# A nanobody interface with a leucine-binding protein domain

The starting design is a 125-residue nanobody with no reliably predicted position on its target, a leucine-binding protein domain-containing protein from Alphaproteobacteria.

Target sequence: MHFRNVPASPSGKIAVLSSNDDFGRDNIKGLKDGLGDAAGNIVAEVTYETSAPTIDSELVKLKFSGAGIFVNFASAKFAAQAIKKAAEIGWKPVHILHGNSQSISAVLKPAGLENARDIITAGYSKDPADAAWKDDPGLKRFSDFMARHMPGEDQDNSYVVYGYNAAQALVDVLKHCGDDLTRASVMRQAEALNGVHLDMLLPDIALTTSPSDHYPIERMQLQKFDGQNWVRFGSGVEGTLDKK

Starting design: QVQLVESGGGLVQAGGSLRLSCAASGRTFSTYSMGWFRQAPGKEREFVAAIYSVTEYTYYADSVKGRFTISRDNAKNTVYLQMNSLKPEDTAVYYCAAKDYGSGKITNPNGYYYWGQGTQVTVSS

This is the structural model for those sequences.
């Protein structure tokens, strides 16, 4: 996730919540790299153990930092707890949420949708629980797939969205291989994706690769939660730091 | 929180029709998948019909398929159950319920977090 385009608070002070593991450390490194000289504005870095039952005390520490910007790198369950707790203790920073925790059904709804109002995230996939996509043909095809192959299961499962998009990409690669299904042919086609759209990618996001660039998604879309929907804004965020 | 209130129940002769309504309070109605369940005296609560939140796909118990239709109106925070060709076996208290993400299959009542008080439907022979 890239934070270069995140609006600065008037104070400029940043508090960061992350897991005490390699995922959390990578996110903090990415944040500091993106901030450059402004990394000195990070006034609190608070970690949580993934085995912890709650992170209430961590949120109190973050509030006491005096930061006007809260960078939330917590995963699903802990992201929801952080959102809920910030509201309970009256802490209203500019809240930046990691894209992996943007699920309305898994994170924002358990946290309380009003508690999640104005949270900012960057992402590249449609949320099947977001009514903004109600009439979207891509969502309809995804939902038809769910109804046919996984009847009665939650249709807003983000793991299924990931798998669905990945499978579509693979099918596109294999179709371009034709009868030549060697490893070399598959790799050649996987390295030659040119603006490939998938049903559950955001409209401005397409897969592009080359022999020298194996990162198919280099743009993310900024979104702000209005209490019901993720409202897209900005022109997208380039993902150059993810190439390291 | 979501509060649910059913209405539209009553006494009807076999072969007749009723339309049940479930009014929901709260801003988050559109984010819930909604279900109808029924319970006859001395029996366990059973699944009748459901409608998914965003996609509005519908799912029906085999015993009511073709006779009952579930629909929703998010602008009115209301879910409906149109019951046609009613049989004495449809006699029960009908409950409206709202389902959270990750709580299991849409047919499982244990996955429904909010419940209405119920409305009695009696089908005479």
């Amino acid at each position: 996730m890239h934070f270069r385009n995140v609006p600065a608070s008037p104070s400029g002070k940043i508090a960061v919540l992350s897991s005490n593991d390699d995922f959390g450390r990578d996110n903090i490194k990415g944040l500091k790299d993106g901030l450059g000289d402004a990394a000195g504005n990070i006034v609190a870095e608070v970690t949580y153990e993934t085995s912890a039952p709650t992170i209430d005390s961590e949120l109190v520490k973050l509030k006491f930092s005096g930061a006007g910007i809260f960078v939330n790198f917590a995963s699903a369950k802990f992201a929801a707890q952080a959102i809920k707790k910030a509201a309970e203790i009256g802490w209203k920073p500019v809240h930046i949420l990691h894209g992996n925790s943007q699920s309305i059904s898994a994170v924002l709804k358990p946290a309380g949708l009003e508690n999640a109002r104005d949270i900012i995230t960057a992402g590249y996939s449609k949320d099947p629980a977001d009514a903004a996509w109600k009439d979207d043909p891509g969502l309809k095809r995804f939902s038809d797939f769910m109804a046919r192959h996984m009847p009665g299961e939650d249709q807003d499962n983000s793991y299924v969205v990931y798998g669905y998009n990945a499978a579509q990409a693979l099918v596109d690669v294999l179709k371009h291989c034709g009868d030549d299904l060697t490893r070399a042919s598959v790799m050649r086609q996987a390295e030659a994706l040119n603006g490939v759209h998938l049903d559950m990618l955001l409209p401005d996001i397409a897969l592009t690769t080359s022999p020298s660039d194996h990162y198919p998604i280099e743009r993310m879309q900024l979104q702000k939660f209005d209490g019901q929907n993720w409202v897209r804004f900005g022109s997208g965020v380039e993902g150059t730091l993810d190439k390291k | 929180q979501v509060q649910l209130v059913e209405s539209g129940g009553g006494l009807v002769q076999a072969g007749g029709s009723l339309r049940l309504s479930c009014a929901a309070s709260g801003r988050t109605f559109s984010t819930y998948s909604m279900g109808w369940f029924r319970q006859a005296p001395g029996k366990e609560r059973e699944f009748v019909a459901a409608i998914y939140s965003v996609t509005e796909y519908t799912y029906y118990a085999d015993s009511v398929k073709g006779r009952f239709t579930i629909s929703r109106d998010n602008a009115k925070n209301t879910v409906y159950l149109q019951m046609n060709s009613l049989k004495p076996e449809d006699t029960a208290v009908y409950y409206c319920a709202a389902k959270d993400y990750g709580s299991g299959k849409i047919t499982n009542p244990n996955g429904y977090y909010y419940w209405g008080q119920g409305t009695q439907v009696t089908v005479s022979s």

All structures and binding changes are computed rather than measured, and reflect how a predictive model judges each variant's interface. Residues are numbered sequentially along each chain, not by an antibody scheme, and every swap is in the binder.

## CDR3 and its flanks

The first variant carries Y113M, late in CDR3, where the tyrosine's contacts are unknown. The swap is predicted to favor binding, and this variant becomes the working design. The binder now takes a defined position, yet Met113 makes no consistent contact with the target, so any benefit is probably indirect, perhaps through loop shape.

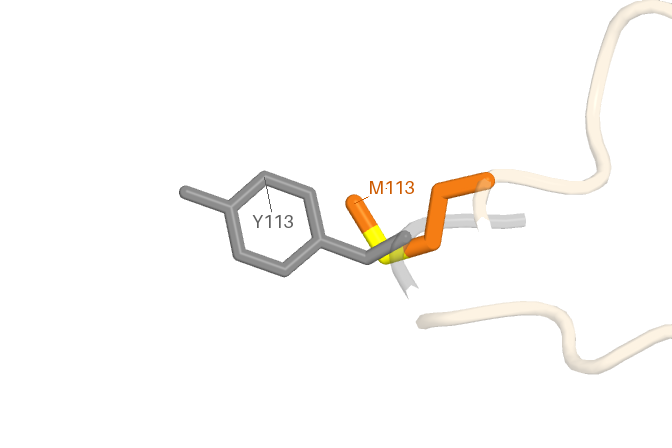
Y113M, with the old side chain gray and the new one orange; target residues, blue in other close-ups, are too distant to be drawn. Dashes in these pictures mark polar contacts in a single prediction; the text counts only contacts that most of the models share.

Y101R replaces a ring lying against target Ser105, Ala106, Asp154, Asp156 and Asn157, while S103K replaces a serine that grazes target Asp154. With both, the binder is predicted to rank far below the working design. Its placement becomes uncertain, suggesting that long cationic side chains fit poorly here despite the nearby aspartates, though neither swap is tested alone.

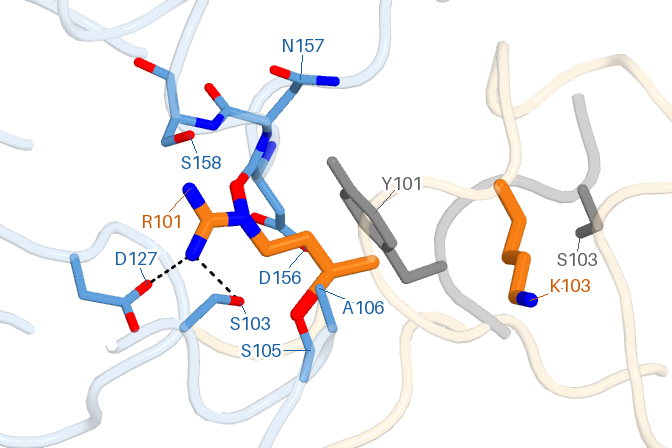
Y101R and S103K near target Ser105, Ala106, Asp156 and Asn157.

The next variant combines D100S, which removes a salt bridge to target Lys109, with Y101S, which removes the same packed ring, and M113Y, which reverts a residue with no steady contact. Predicted affinity falls sharply. No dependable complex emerges, and the three effects cannot be separated.

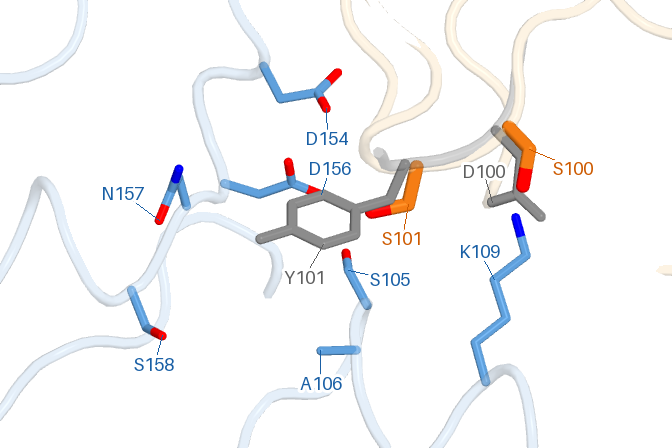
Y101S and D100S, overlaid on the earlier pose, with target Ser105, Lys109, Asp154 and Asp156.

D100S alone isolates the loss of the salt bridge to target Lys109. The modelled effect is strongly unfavorable. The binder again has no settled position, which suggests that this charge pair anchors the interface as it is currently arranged.

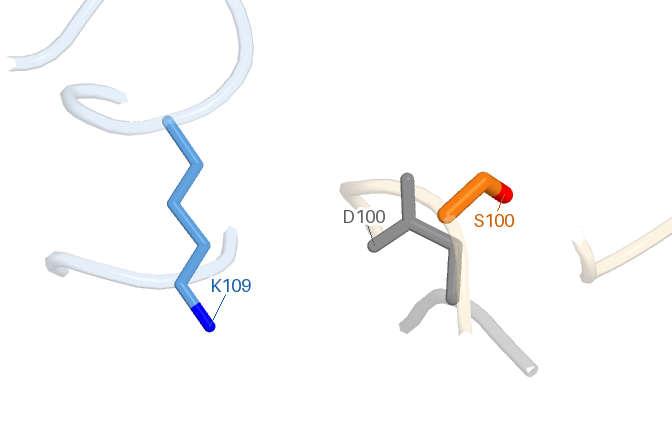
D100S beside target Lys109.

## Packing across the three loops

T31Q alters a CDR1 threonine that packs against and hydrogen-bonds to target Lys109, and V54L lengthens a CDR2 valine resting on target Ala129 and Asp130. The pair is expected to bind far more weakly than the working design. No reliable contacts remain to inspect, but either site may need a short, β-branched side chain.

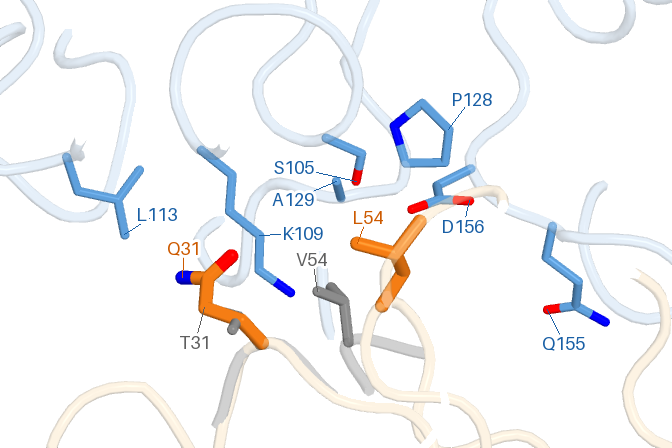
V54L and T31Q, overlaid on the earlier pose, with target Lys109, Leu113, Pro128 and Ala129.

Y57F removes the hydroxyl from a ring lying on target Ser143, Ala147 and Gln155. It comes with S103Y and G104V, at residues that both brush target Asp154, the glycine also reaching target Gly152. Computed affinity is greatly diminished. The model cannot place this variant, possibly because added bulk in CDR3 crowds the target loop.

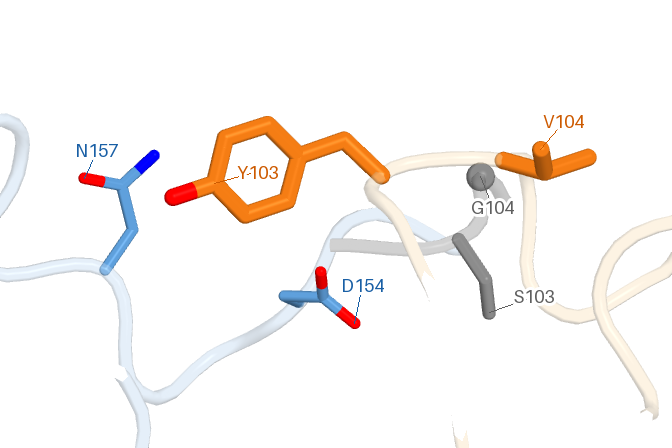
S103Y and G104V, overlaid on the earlier pose, with target Asp154 and Asn157.

Y32W enlarges the ring on target Lys109, V54I extends the valine on target Ala129 and Asp130, and Y57F again trims the tyrosine by target Ala147 and Gln155. Together they are predicted to be highly unfavorable. The binding geometry becomes indistinct, so even conservative swaps seem to disturb the fit, although which of them matters is unresolved.

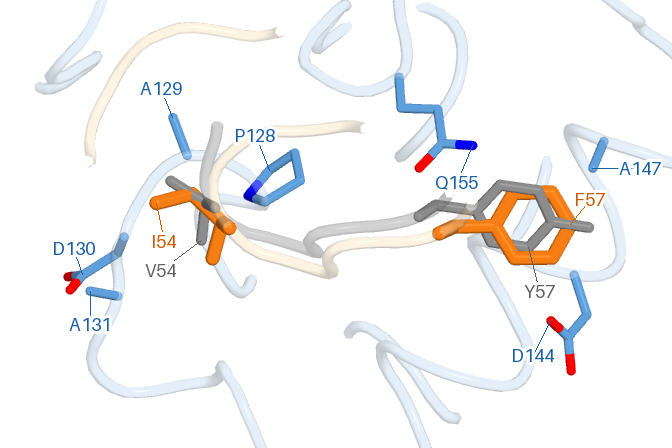
V54I and Y57F near target Ala129, Asp130, Ala147 and Gln155.

## CDR1 against target Lys109

Y32F takes only the hydroxyl from the ring that rests on target Lys109. In the prediction, this binder ranks alongside the working design, which keeps Tyr32. Phenylalanine covers the same lysine, implying that the ring supplies the useful contact.

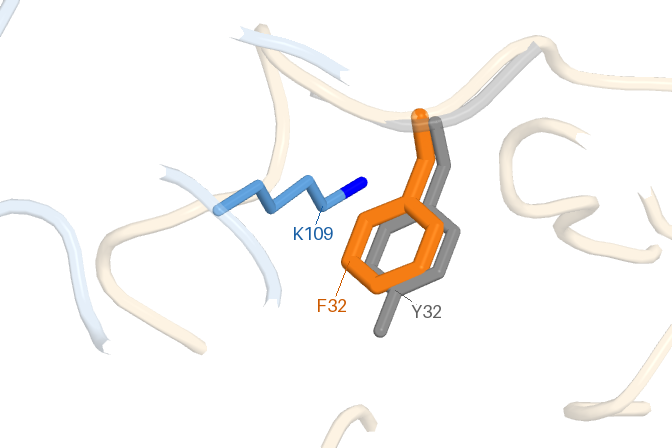
Y32F beside target Lys109.

Y32H puts a smaller, more polar ring in place of the tyrosine on target Lys109. Predicted affinity declines. The complex is no longer well defined, plausibly because histidine offers less nonpolar surface to the lysine's hydrocarbon stem than tyrosine or phenylalanine does.

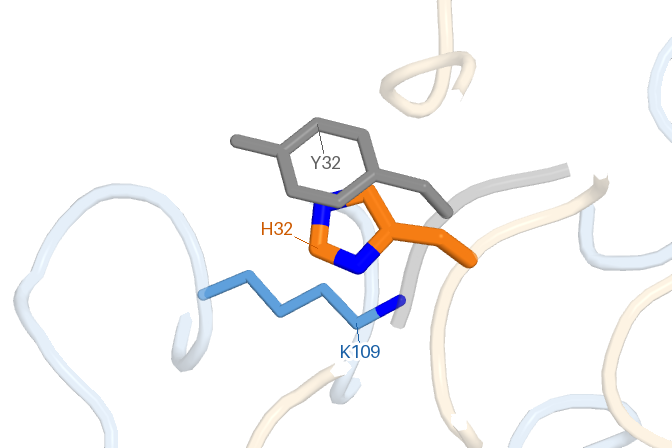
Y32H beside target Lys109.

## The target's acidic loop

S33N changes a CDR1 serine with no lasting contact, Y101S removes the ring spanning target Ser105, Ala106, Asp154, Asp156 and Asn157, and I106L reshapes a residue held to target Gly152 by packing and a backbone hydrogen bond. The combination is modelled as favorable, and all three swaps enter the working design.

Binder Asn33 now hydrogen-bonds to target Asp156, Ser101 only skims target Ser105 and Asp154, and Leu106 keeps both of isoleucine's interactions. Elsewhere, binder Thr28 and Thr31 settle on target Leu113, and Tyr52 gains a hydrogen bond to target Asp154. Binder Thr31 gives up its packing and one hydrogen bond with target Lys109, and Thr55 loses its bond to target Gln155. The interface appears to shift as a whole, so no single swap earns the credit, but the ring at binder position 101 is evidently dispensable in this setting.

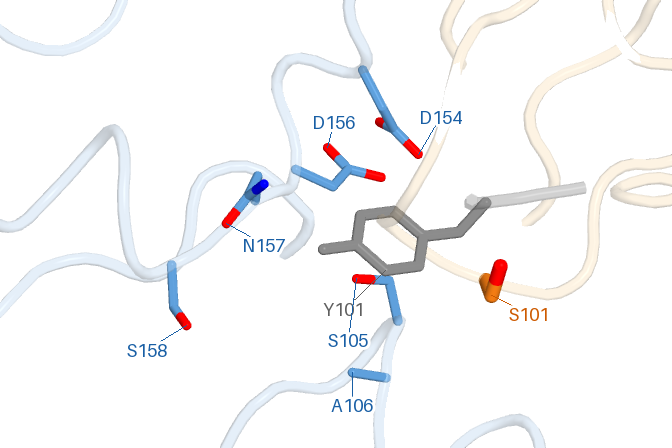
Y101S among target Ser105, Ala106, Asp154, Asp156 and Asn157.

Y52H shrinks a CDR2 tyrosine that hydrogen-bonds to target Asp154 and the Gln155 backbone while lying against Gln155 and Asp156. Its partner, K99R, replaces a lysine that packs and forms a salt bridge with target Asp154. With these swaps the binder is predicted to rank far above the working design, and it takes over that role.

His52 packs against and hydrogen-bonds to target Asp156, while Arg99 preserves the lysine's interactions. Binder Thr55 regains its bond to target Gln155 and Leu106 reaches target Asp154, although binder Lys105 loses packing on target Glu153. One reading is that the pair divides the two aspartates more neatly, with a compact imidazole serving one and a broad guanidinium group the other.

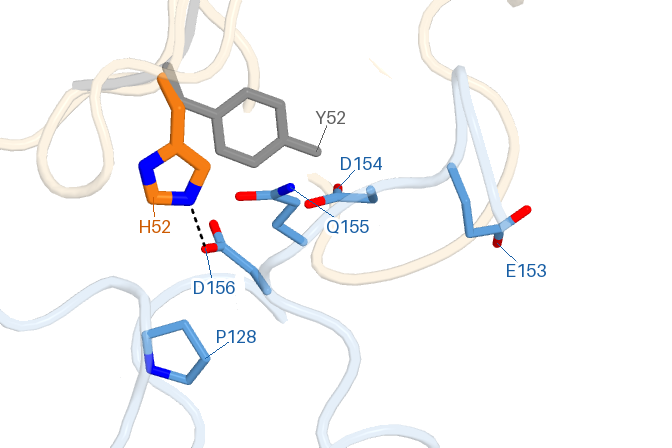
Y52H near target Asp154, Gln155 and Asp156.

## CDR3 and its neighbors in CDR1 and CDR2

D100S now alters an aspartate that only grazes target Ser105, Lys109 and Pro110, and is paired with N110E at a binder residue without steady contact. Predicted affinity is retained, and the working design stands. Ser100 packs against target Lys109, binder Tyr32 reaches target Leu113, and Glu110 finds no regular partner. Serine is probably tolerated now because there is no longer a salt bridge to lose.

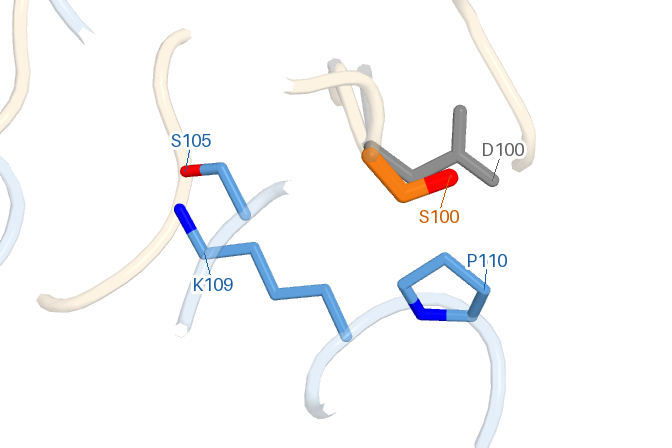
D100S near target Ser105, Lys109 and Pro110.

G104S adds a side chain to a glycine whose backbone hydrogen-bonds to that of target Asp154. The computed effect is strongly unfavorable. Ser104 makes only glancing contact with that aspartate, and binder Ser103 loses its own backbone bond to it, although binder His52 and Asp100 gain packing on target Gln155 and Lys109, respectively. Glycine probably permits a close approach or backbone conformation that larger residues cannot, which also fits the earlier variant containing G104V.

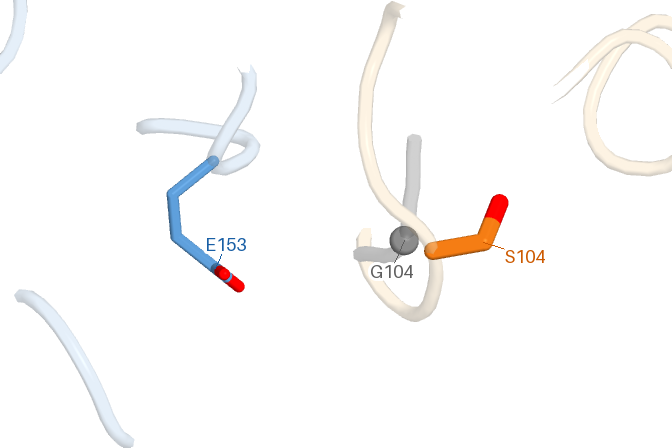
G104S beside target Glu153.

Y32F and D100S together change the ring on target Lys109 and the aspartate at the edge of target Ser105, Lys109 and Pro110. The variant is expected to bind about as well as the working design and is not carried forward. Both new residues keep the old contacts, and binder Lys105 regains packing on target Glu153. Neither the hydroxyl nor the charge seems to contribute much here.

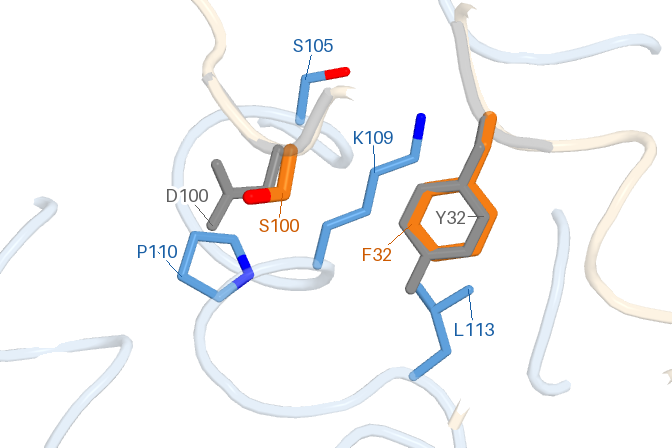
D100S and Y32F near target Ser105, Lys109, Pro110 and Leu113.

Y32R replaces the ring on target Lys109 with a cation, D100Y enlarges the aspartate grazing that lysine, and S101G strips a serine in light contact with target Ser105, Asp154 and Asp156. Modelled affinity drops steeply. No clear binding mode survives; repulsion from the lysine, crowding and extra loop flexibility are all possible causes.

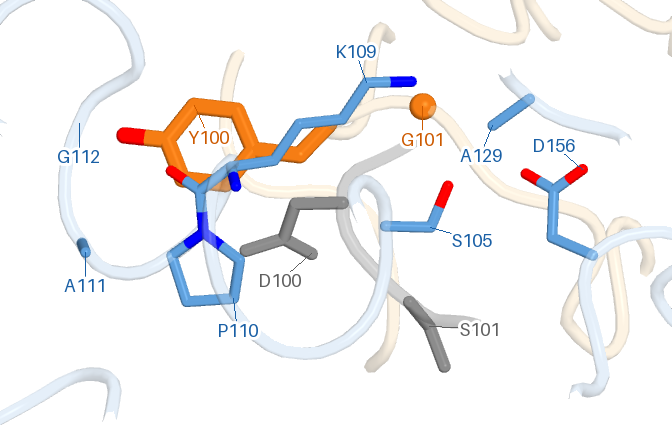
D100Y and S101G, overlaid on the earlier pose, with target Ser105, Lys109, Pro110 and Asp156.

Y57D removes a tyrosine that lies on target Ala147 and Gln155 and hydrogen-bonds to the Gly152 backbone, while R99K reverts the arginine paired with target Asp154. The prediction is heavily unfavorable. The binder loses its defined position. Since lysine formed the same salt bridge earlier, trading a ring for a carboxylate near an acidic loop is a plausible cause, but the reversion may also contribute.

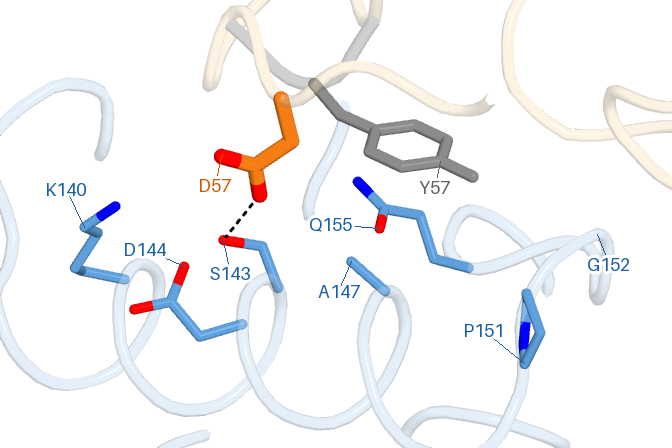
Y57D near target Ser143, Ala147, Gly152 and Gln155.

## The whole interface

The best design carries S33N, Y52H, K99R, Y101S, I106L and Y113M. It has a confidently modelled interface and is predicted to bind far better than the starting design.

Final design: QVQLVESGGGLVQAGGSLRLSCAASGRTFSTYNMGWFRQAPGKEREFVAAIHSVTEYTYYADSVKGRFTISRDNAKNTVYLQMNSLKPEDTAVYYCAARDSGSGKLTNPNGYMYWGQGTQVTVSS

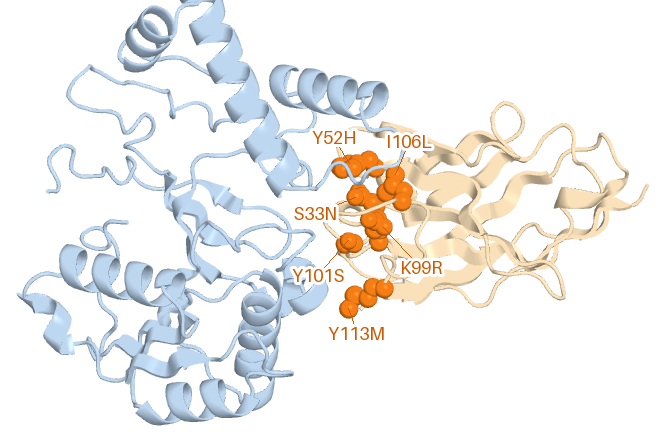
The final complex, with the target pale blue, the binder pale orange and side chains that differ from the start as orange spheres.

The predictions favor a binder that follows the target loop from Gly152 to Asn157 closely. Binder Arg99 and Lys105 supply positive charges for target Asp154 and Glu153, while Asn33 and His52 offer compact hydrogen-bonding groups to target Asp156. Binder Gly102, Ser103, Gly104 and Leu106 hold the loop through backbone hydrogen bonds.

Around this core, the favored design has an aromatic ring, tyrosine or phenylalanine, at binder position 32 against target Lys109, and threonines at 28 and 31 on target Leu113. In CDR2 it keeps the short Val54 on target Ala129 and Asp130, Thr55 bonded to target Gln155, and the rings of Tyr57 and Tyr59 by target Ala147 and Pro151. Binder position 100 appears to need its acid only while it forms a salt bridge with target Lys109.

The predictions argue most directly against replacing binder Gly104 or placing histidine at 32. Less certainly, because these swaps come in groups, they disfavor long or bulky replacements at 100, 101 and 103, larger side chains at 31 and 54, tryptophan or arginine at 32, and loss of the tyrosine at 57.